Antibody Fv substitutions at the surface of a helix-turn-helix protein

The target is a helix-turn-helix domain-containing protein, possibly a single domain of it. The site combines helical residues and neighbouring loops with the chain's C-terminal tail. All structures and binding outcomes here are computed, and none comes from an assay.

Target sequence: MKNLLSIIQDEKASIKLEVSGEDLLEFSNELINRAKSELSKEVAEARKEKYLTKEEVKEICGVCDATLWHWNKKNYLKTIKIGNKVRYRMSDIRRILEVNNVVR

Starting Fv: VH: QVQLVQSGAEVKKPGASVKVSCKASGYTISTSAITWVRQAPGQGLEWMGWIISLVEMLNYAQRLQGRVTMTTDTSTSTAYMELRSLRSDDTAVYYCARIYLIPTEERIKLLLPWGQGTLVTVSS VL: DIQMTQSPSSLSASVGDRVTITCRASQSIYSNLNWYQQKPGKAPKLLISAASRLQSGVPSRFSGSGSGTDFTLTISSLQPDDFATYYCQQYYSTPFTFGQGTKLEIK

In silico complex, binder last:
């Protein structure tokens, strides 16, 4: 009962394995279960998406209008149009608050 | 002017929970990043976590995952930190602090102001 | 998590001495580093932001330098008021970790 996924993830090696049909099935099931778990997380997050106004973003991020314009232009923090109103994704705001990426 | 005032000292037994309050005055708590930092006697500062309630952002230190909950109450301008399943090594002064963002391209983050601290003692 | 390691853990010095405290990050944090001073029974006080920016009201004998992984806090001429513990903190990414502290004692 060998965990092939952990071997592959831990090394960048060329591996030659003699495998049975049962080993291949077990490996496939492990991949499927992993993919299901990751997709379930992504779907749950998408359904929870909320939006912020420009004024809310300015207050939370401590920036002015000019900075937000530059961030949109550089694809660092993109605006979203909902109807005729401009909004920001809450998930995008969380991302830029967690890490001080350099904006060029 | 801008202040964070914390609840008073508490004495707890192992296995209990504690909930420390941090009342803000002079700014909107829901859009502020509130950080909790603790300091065991004679030891250094330990970052516990961060909350910005408007964006539902919660980050806890990995050591405390599962035992800590941070919340805010906008109507009372109060942040809360609850630590469960207390152990003797949770004895510390617990600080709340605001992450103040300087509006520059560098996005400087400062802990300012700090609350006065809340001593939590866990003993048998 | 980004680990912050301060050196030394403690030191003794005389009034008038030049004191240097170092802080090392486990990965590059660019210049996203703050220095705090803490006196017994008090909350920490911010001294330096962005590795080298001196905060308003902080005496000019304090200075900071460094970028990437290696940072230094210097007190050019130690004063009695400088007896305290000093902490670095990174704000590059969460969790915004602190160094373990450097206790500065007067000989």

Binder residues are marked HC (heavy chain) or LC (light chain), and unmarked residues belong to the target. Numbering is sequential along each chain. At the start, CDR-H2 lies against Leu52, Ile60, Met90 and Leu97, CDR-H3 reaches Cys61 and Trp71, and the light chain meets the tail around Asn100.

1. Between the starting design and HC L54D + R107H, the better predicted binder is the starting design. The variant has no reliable pose. HC Leu54 rests on Glu56 and Ile60, where aspartate would bring like charges together. Histidine is probably too short to reproduce HC Arg107's packing on Trp71 and hydrogen bonds to Tyr76, Ile96 and Asn101.

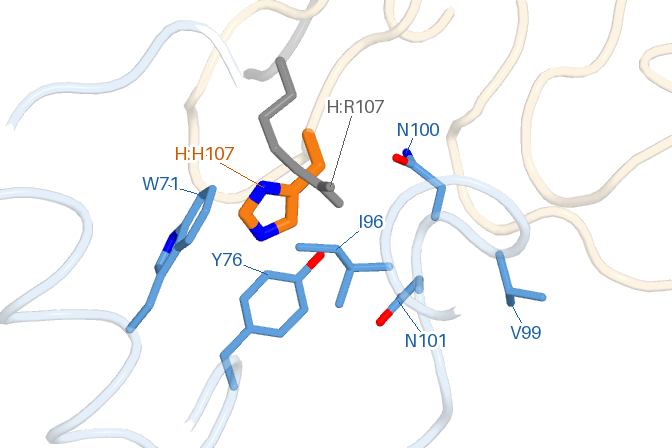
HC R107H near Trp71, Tyr76 and Asn100, with the old side chain gray, the new one orange and target residues blue. Throughout, dashed lines are the polar contacts of just the one model drawn; only those that persist from model to model count as bonds in the text.

2. With HC I52L + P103L, predicted binding is enhanced, and the variant becomes the current lead. HC Pro103 lies against Gly62, whereas leucine packs on Cys61 and Asn100 and forms a backbone hydrogen bond with Cys61, plausibly using the amide hydrogen that proline lacks. HC Leu52 only grazes Ile60 and Leu97. The pose shifts, moving HC Trp50 from Leu97 to Val102 and Val103, and neither substitution can be credited alone.

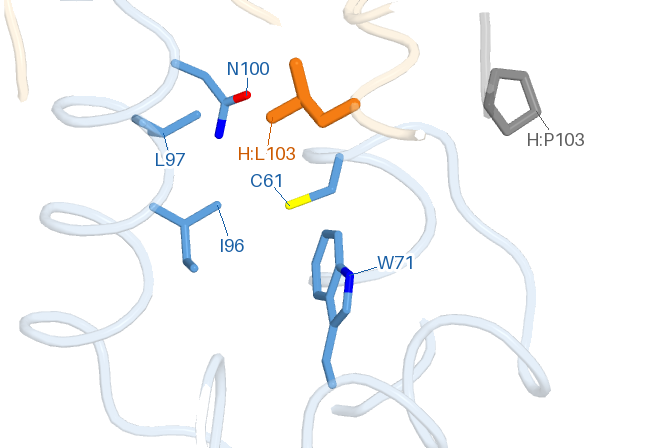
HC P103L near Cys61, Leu97 and Asn100, with the old binder superimposed on the new pose.

3. The sequence containing HC S32L + LC T94L is predicted to bind more tightly and is carried forward. LC Leu94 trades threonine's backbone hydrogen bond to Arg104 for packing on Val102, Val103 and Arg104, which may suit the nonpolar valines. HC Leu32 brushes Glu59, where serine had no stable contact.

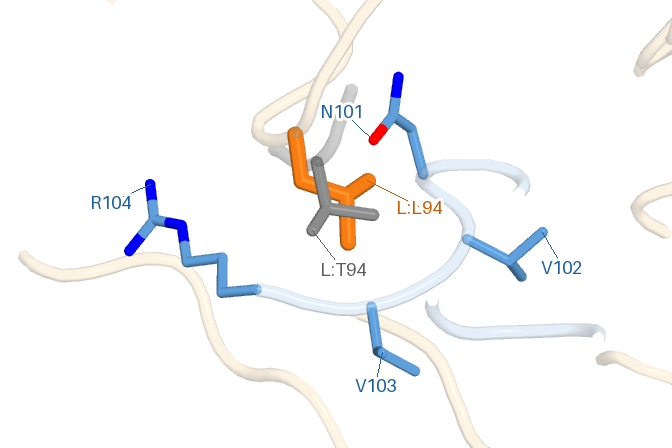
LC T94L beside Val102, Val103 and Arg104.

4. For HC I102N + T104G, the computed result is parity with the current lead, which is retained. Before and after, HC position 102 only skims Cys61 and Gly62, and HC position 104 skims Val63. Such peripheral side chains seem to contribute little.

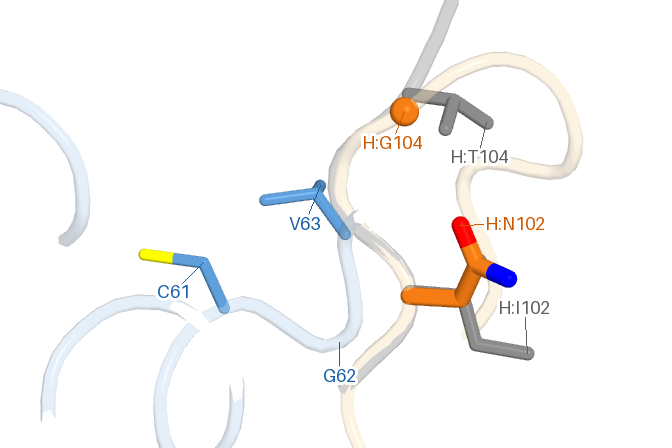
HC I102N + T104G near Cys61, Gly62 and Val63.

5. The HC R98L + L103Y variant's predicted engagement with the target fades sharply, leaving no dependable pose. Leucine cannot keep HC Arg98's salt bridge with Glu59, and tyrosine may be too bulky where HC Leu103 fits against Cys61 and Asn100.

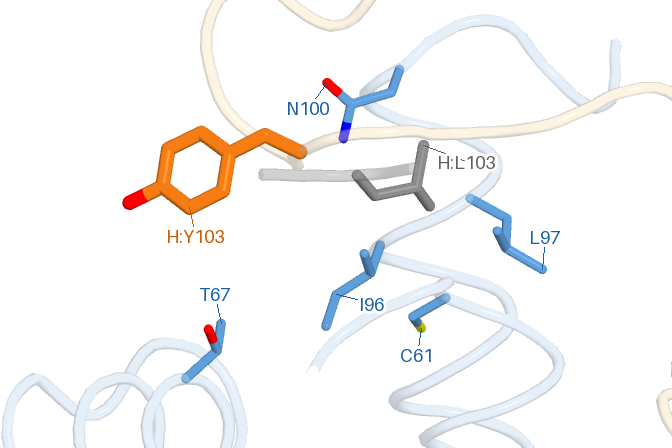
HC L103Y near Cys61, Thr67 and Asn100.

6. Versus the current lead, HC T104G alone is predicted to bind about equally well and is not adopted. Glycine remains at the edge of Val63, as threonine does, suggesting that this side chain is dispensable.

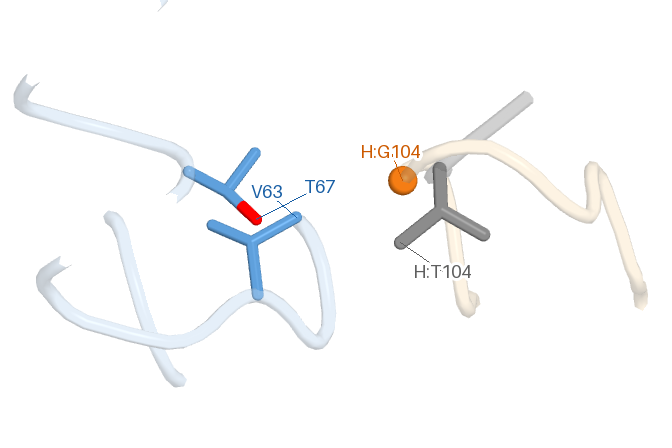
HC T104G near Val63 and Thr67.

7. Of the current lead and HC L103P + K109P, the model favors the current lead. Restoring proline at HC position 103 removes the hydrogen bond and packing with Cys61, leaving a faint contact with Asn100. HC Pro109 loses lysine's hydrogen bond to the Asn100 backbone. The result fits a role for the Cys61 bond, although either proline could also distort the loop.

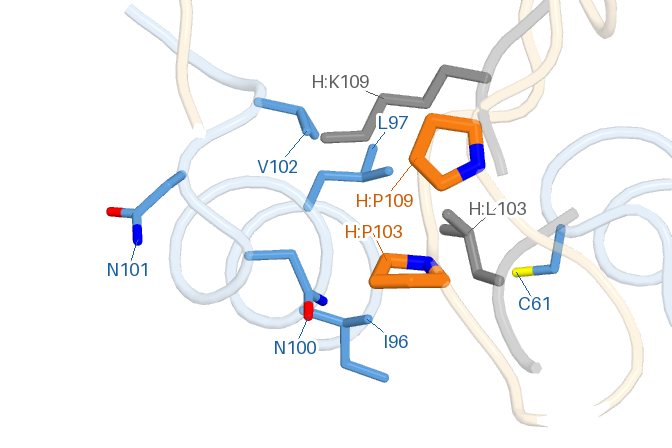
HC L103P + K109P near Cys61, Asn100 and Asn101.

8. In the presence of HC W50M + L54E + V55Y, modelled binding is greatly diminished, and no credible pose emerges. In the current lead, HC Trp50 covers Val102 and Val103, HC Leu54 meets Leu52 and Glu56, and HC Val55 sits on Met90 and Ile93. Losing the indole, adding an acid near Glu56 and crowding the valine's niche are all possible causes.

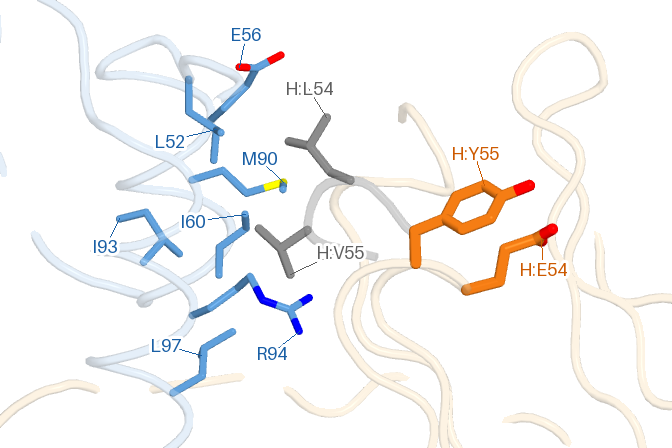
HC V55Y + L54E near Leu52, Glu56, Met90 and Ile93, with the variant superimposed on the earlier design's pose.

9. The sequence containing HC R98M is predicted to bind more loosely. Methionine makes no stable contact in place of the salt bridge to Glu59, and a hydrogen bond gained between HC Thr31 and Glu59 evidently does not compensate. This isolated substitution suggests that the positive charge matters.

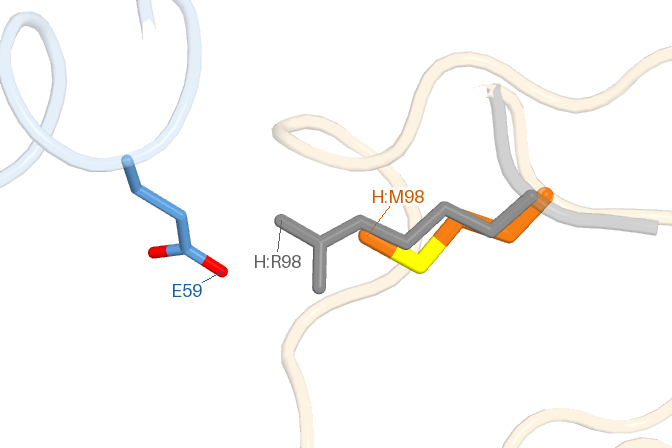
HC R98M beside Glu59.

10. For HC M57D + L103H, the prediction is a large loss, with no trustworthy pose. HC Met57 packs on Arg94, Leu97 and Val103, a largely nonpolar setting ill suited to aspartate. Histidine puts a polar ring where HC Leu103 meets Cys61, so both substitutions may contribute.

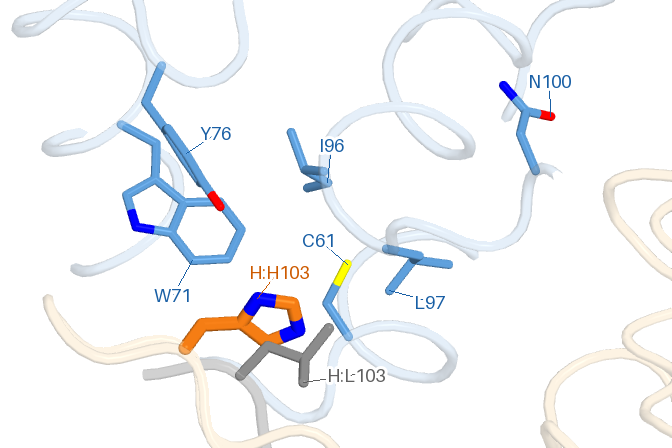
HC L103H near Cys61, Trp71 and Asn100.

11. With HC K109A + LC L94T + F96Y, engagement is expected to remain steady, and the current lead stands. HC Ala109 gives up the hydrogen bond to Asn100, and LC Thr94 exchanges packing on the tail for a backbone hydrogen bond to Arg104. LC Tyr96 bonds to the Asn101 backbone, which phenylalanine cannot do, so gains and losses may cancel.

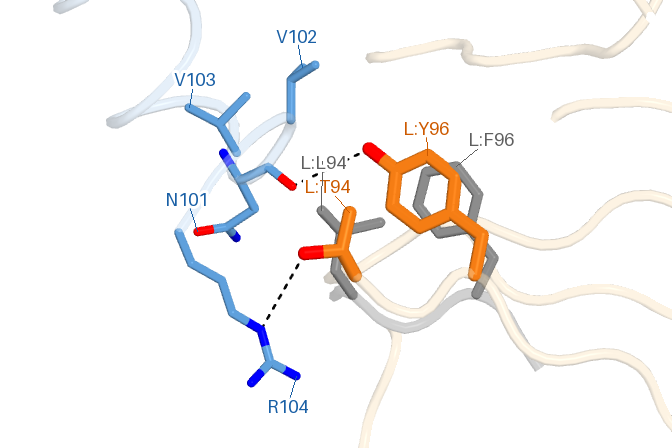
LC L94T + F96Y along Asn101, Val102, Val103 and Arg104.

12. Versus the current lead, HC L52F + L101E binds far worse in the model, and the pose shifts. HC Phe52 adds Leu97 to leucine's contact with Ile60. HC Glu101, however, loses the backbone hydrogen bond with Gly62 and the packing on Val102. A carboxylate among nonpolar residues is a likely cost, though the larger ring may also displace the binder.

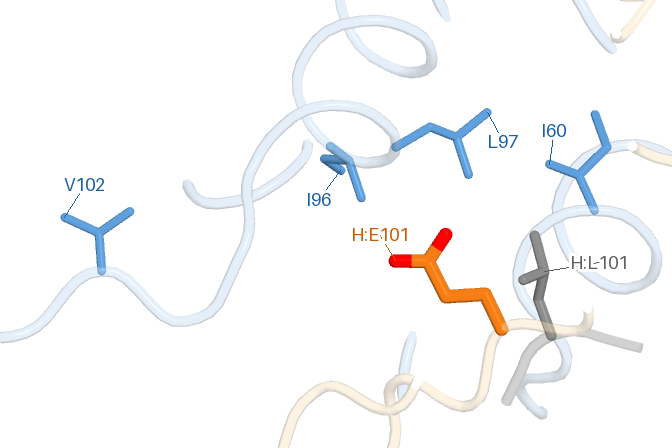
HC L101E near Ile60, Leu97 and Val102.

13. Of the current lead and HC L54Y + N59Y + LC L94V, the current lead is by far the better predicted binder. In a shifted pose, HC Tyr54 only grazes Leu52, Ile60 and Met90, losing leucine's packing on Leu52 and Glu56. HC Tyr59 loses asparagine's marginal contact with the tail, and LC Val94 disengages from it too. Poorer fit in both regions could explain the drop.

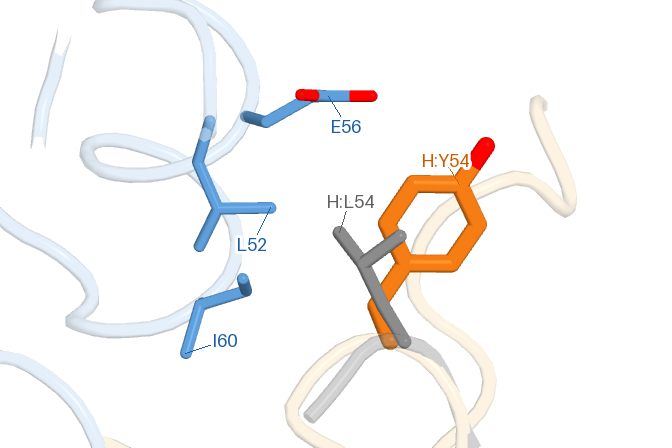
HC L54Y near Leu52, Glu56 and Ile60.

14. With HC A33I + Y100Q + T104G, predicted binding is enhanced, giving a new current lead. HC positions 33 and 100 have no stable target contact before or after, and HC Gly104 still skims Val63. The pose shifts: HC Val55 gains Leu52 and Arg94, while HC Trp50 leaves Val102. Since HC T104G was neutral in step 6, the other substitutions may act by reshaping the loops, but their own contacts do not explain the gain.

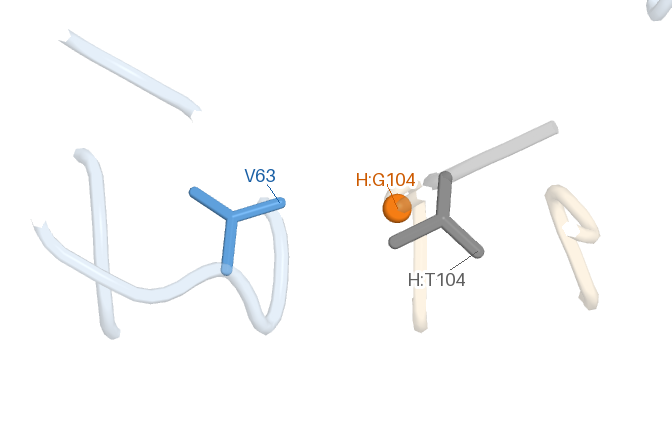
HC T104G beside Val63.

15. The sequence containing HC E56D + L103K is predicted to bind much more loosely, in an altered pose. The shorter HC Asp56 pairs with Lys50, giving up glutamate's salt bridge to Arg94 and packing on Met90. HC Lys103 loses the Cys61 hydrogen bond and the packing on Cys61 and Trp71, perhaps because that surface accommodates charge poorly.

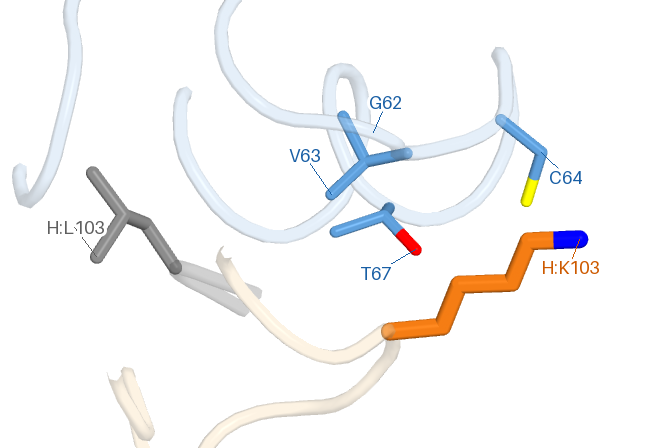
HC L103K near Gly62, Val63 and Thr67, with the old binder superimposed on the new pose.

16. For HC I99L, the computed result is a gain over the current lead, and the substitution is kept. Neither side chain has a stable target contact, although LC Ser93 gains a hydrogen bond to Asn100. The effect is presumably indirect, perhaps through the shape of CDR-H3.

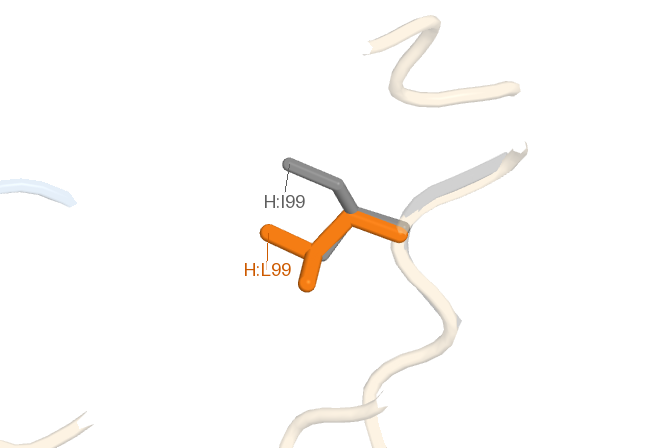
HC I99L, with no target residue close enough to be drawn.

The best design carries HC S32L + A33I + I52L + I99L + Y100Q + P103L + T104G + LC T94L. It is predicted to bind far better than the starting Fv, with a confidently modelled interface.

Final Fv: VH: QVQLVQSGAEVKKPGASVKVSCKASGYTISTLIITWVRQAPGQGLEWMGWILSLVEMLNYAQRLQGRVTMTTDTSTSTAYMELRSLRSDDTAVYYCARLQLILGEERIKLLLPWGQGTLVTVSS VL: DIQMTQSPSSLSASVGDRVTITCRASQSIYSNLNWYQQKPGKAPKLLISAASRLQSGVPSRFSGSGSGTDFTLTISSLQPDDFATYYCQQYYSLPFTFGQGTKLEIK

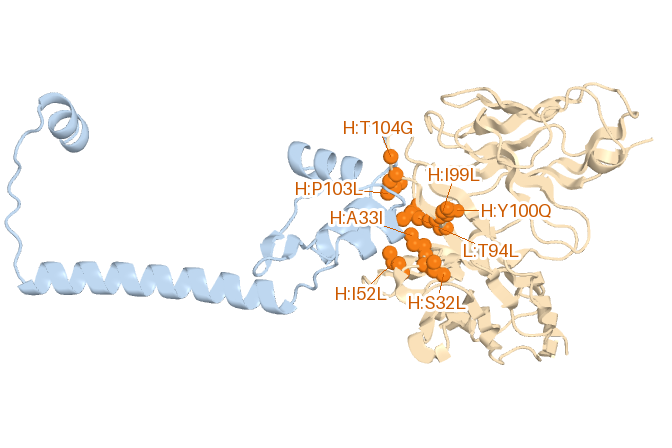
The final complex, with the target pale blue, the binder pale orange and side chains that differ from the start as orange spheres.

The predictions favor nonpolar side chains over the target's hydrophobic surface. HC Leu52, Leu54, Val55 and Met57, with HC Trp50, cover Leu52, Ile60, Met90, Ile93 and Leu97. HC Leu101 rests on Ile60 and Cys61, while HC Leu103 packs on Trp71 and offers its backbone to Cys61.

Around this core, the favored design has long charged side chains: HC Glu56 pairs with Lys50 and Arg94, and HC Arg107 hydrogen-bonds to Tyr76 and the tail. Arginine is also preferred at HC position 98, although its Glu59 salt bridge is not among the final contacts. LC Asn32, Tyr92 and Ser93 supply hydrogen bonds to Asn100 and Asn101. HC positions 102 and 104 appear tolerant, and a residue without target contact, such as HC Leu99, can still help.

The predictions disfavor acids at HC positions 54, 57 and 101, tyrosine at HC positions 54 and 55, and proline, rings or charge at HC position 103. Each of these was tested alongside other substitutions, so its individual cost remains an inference.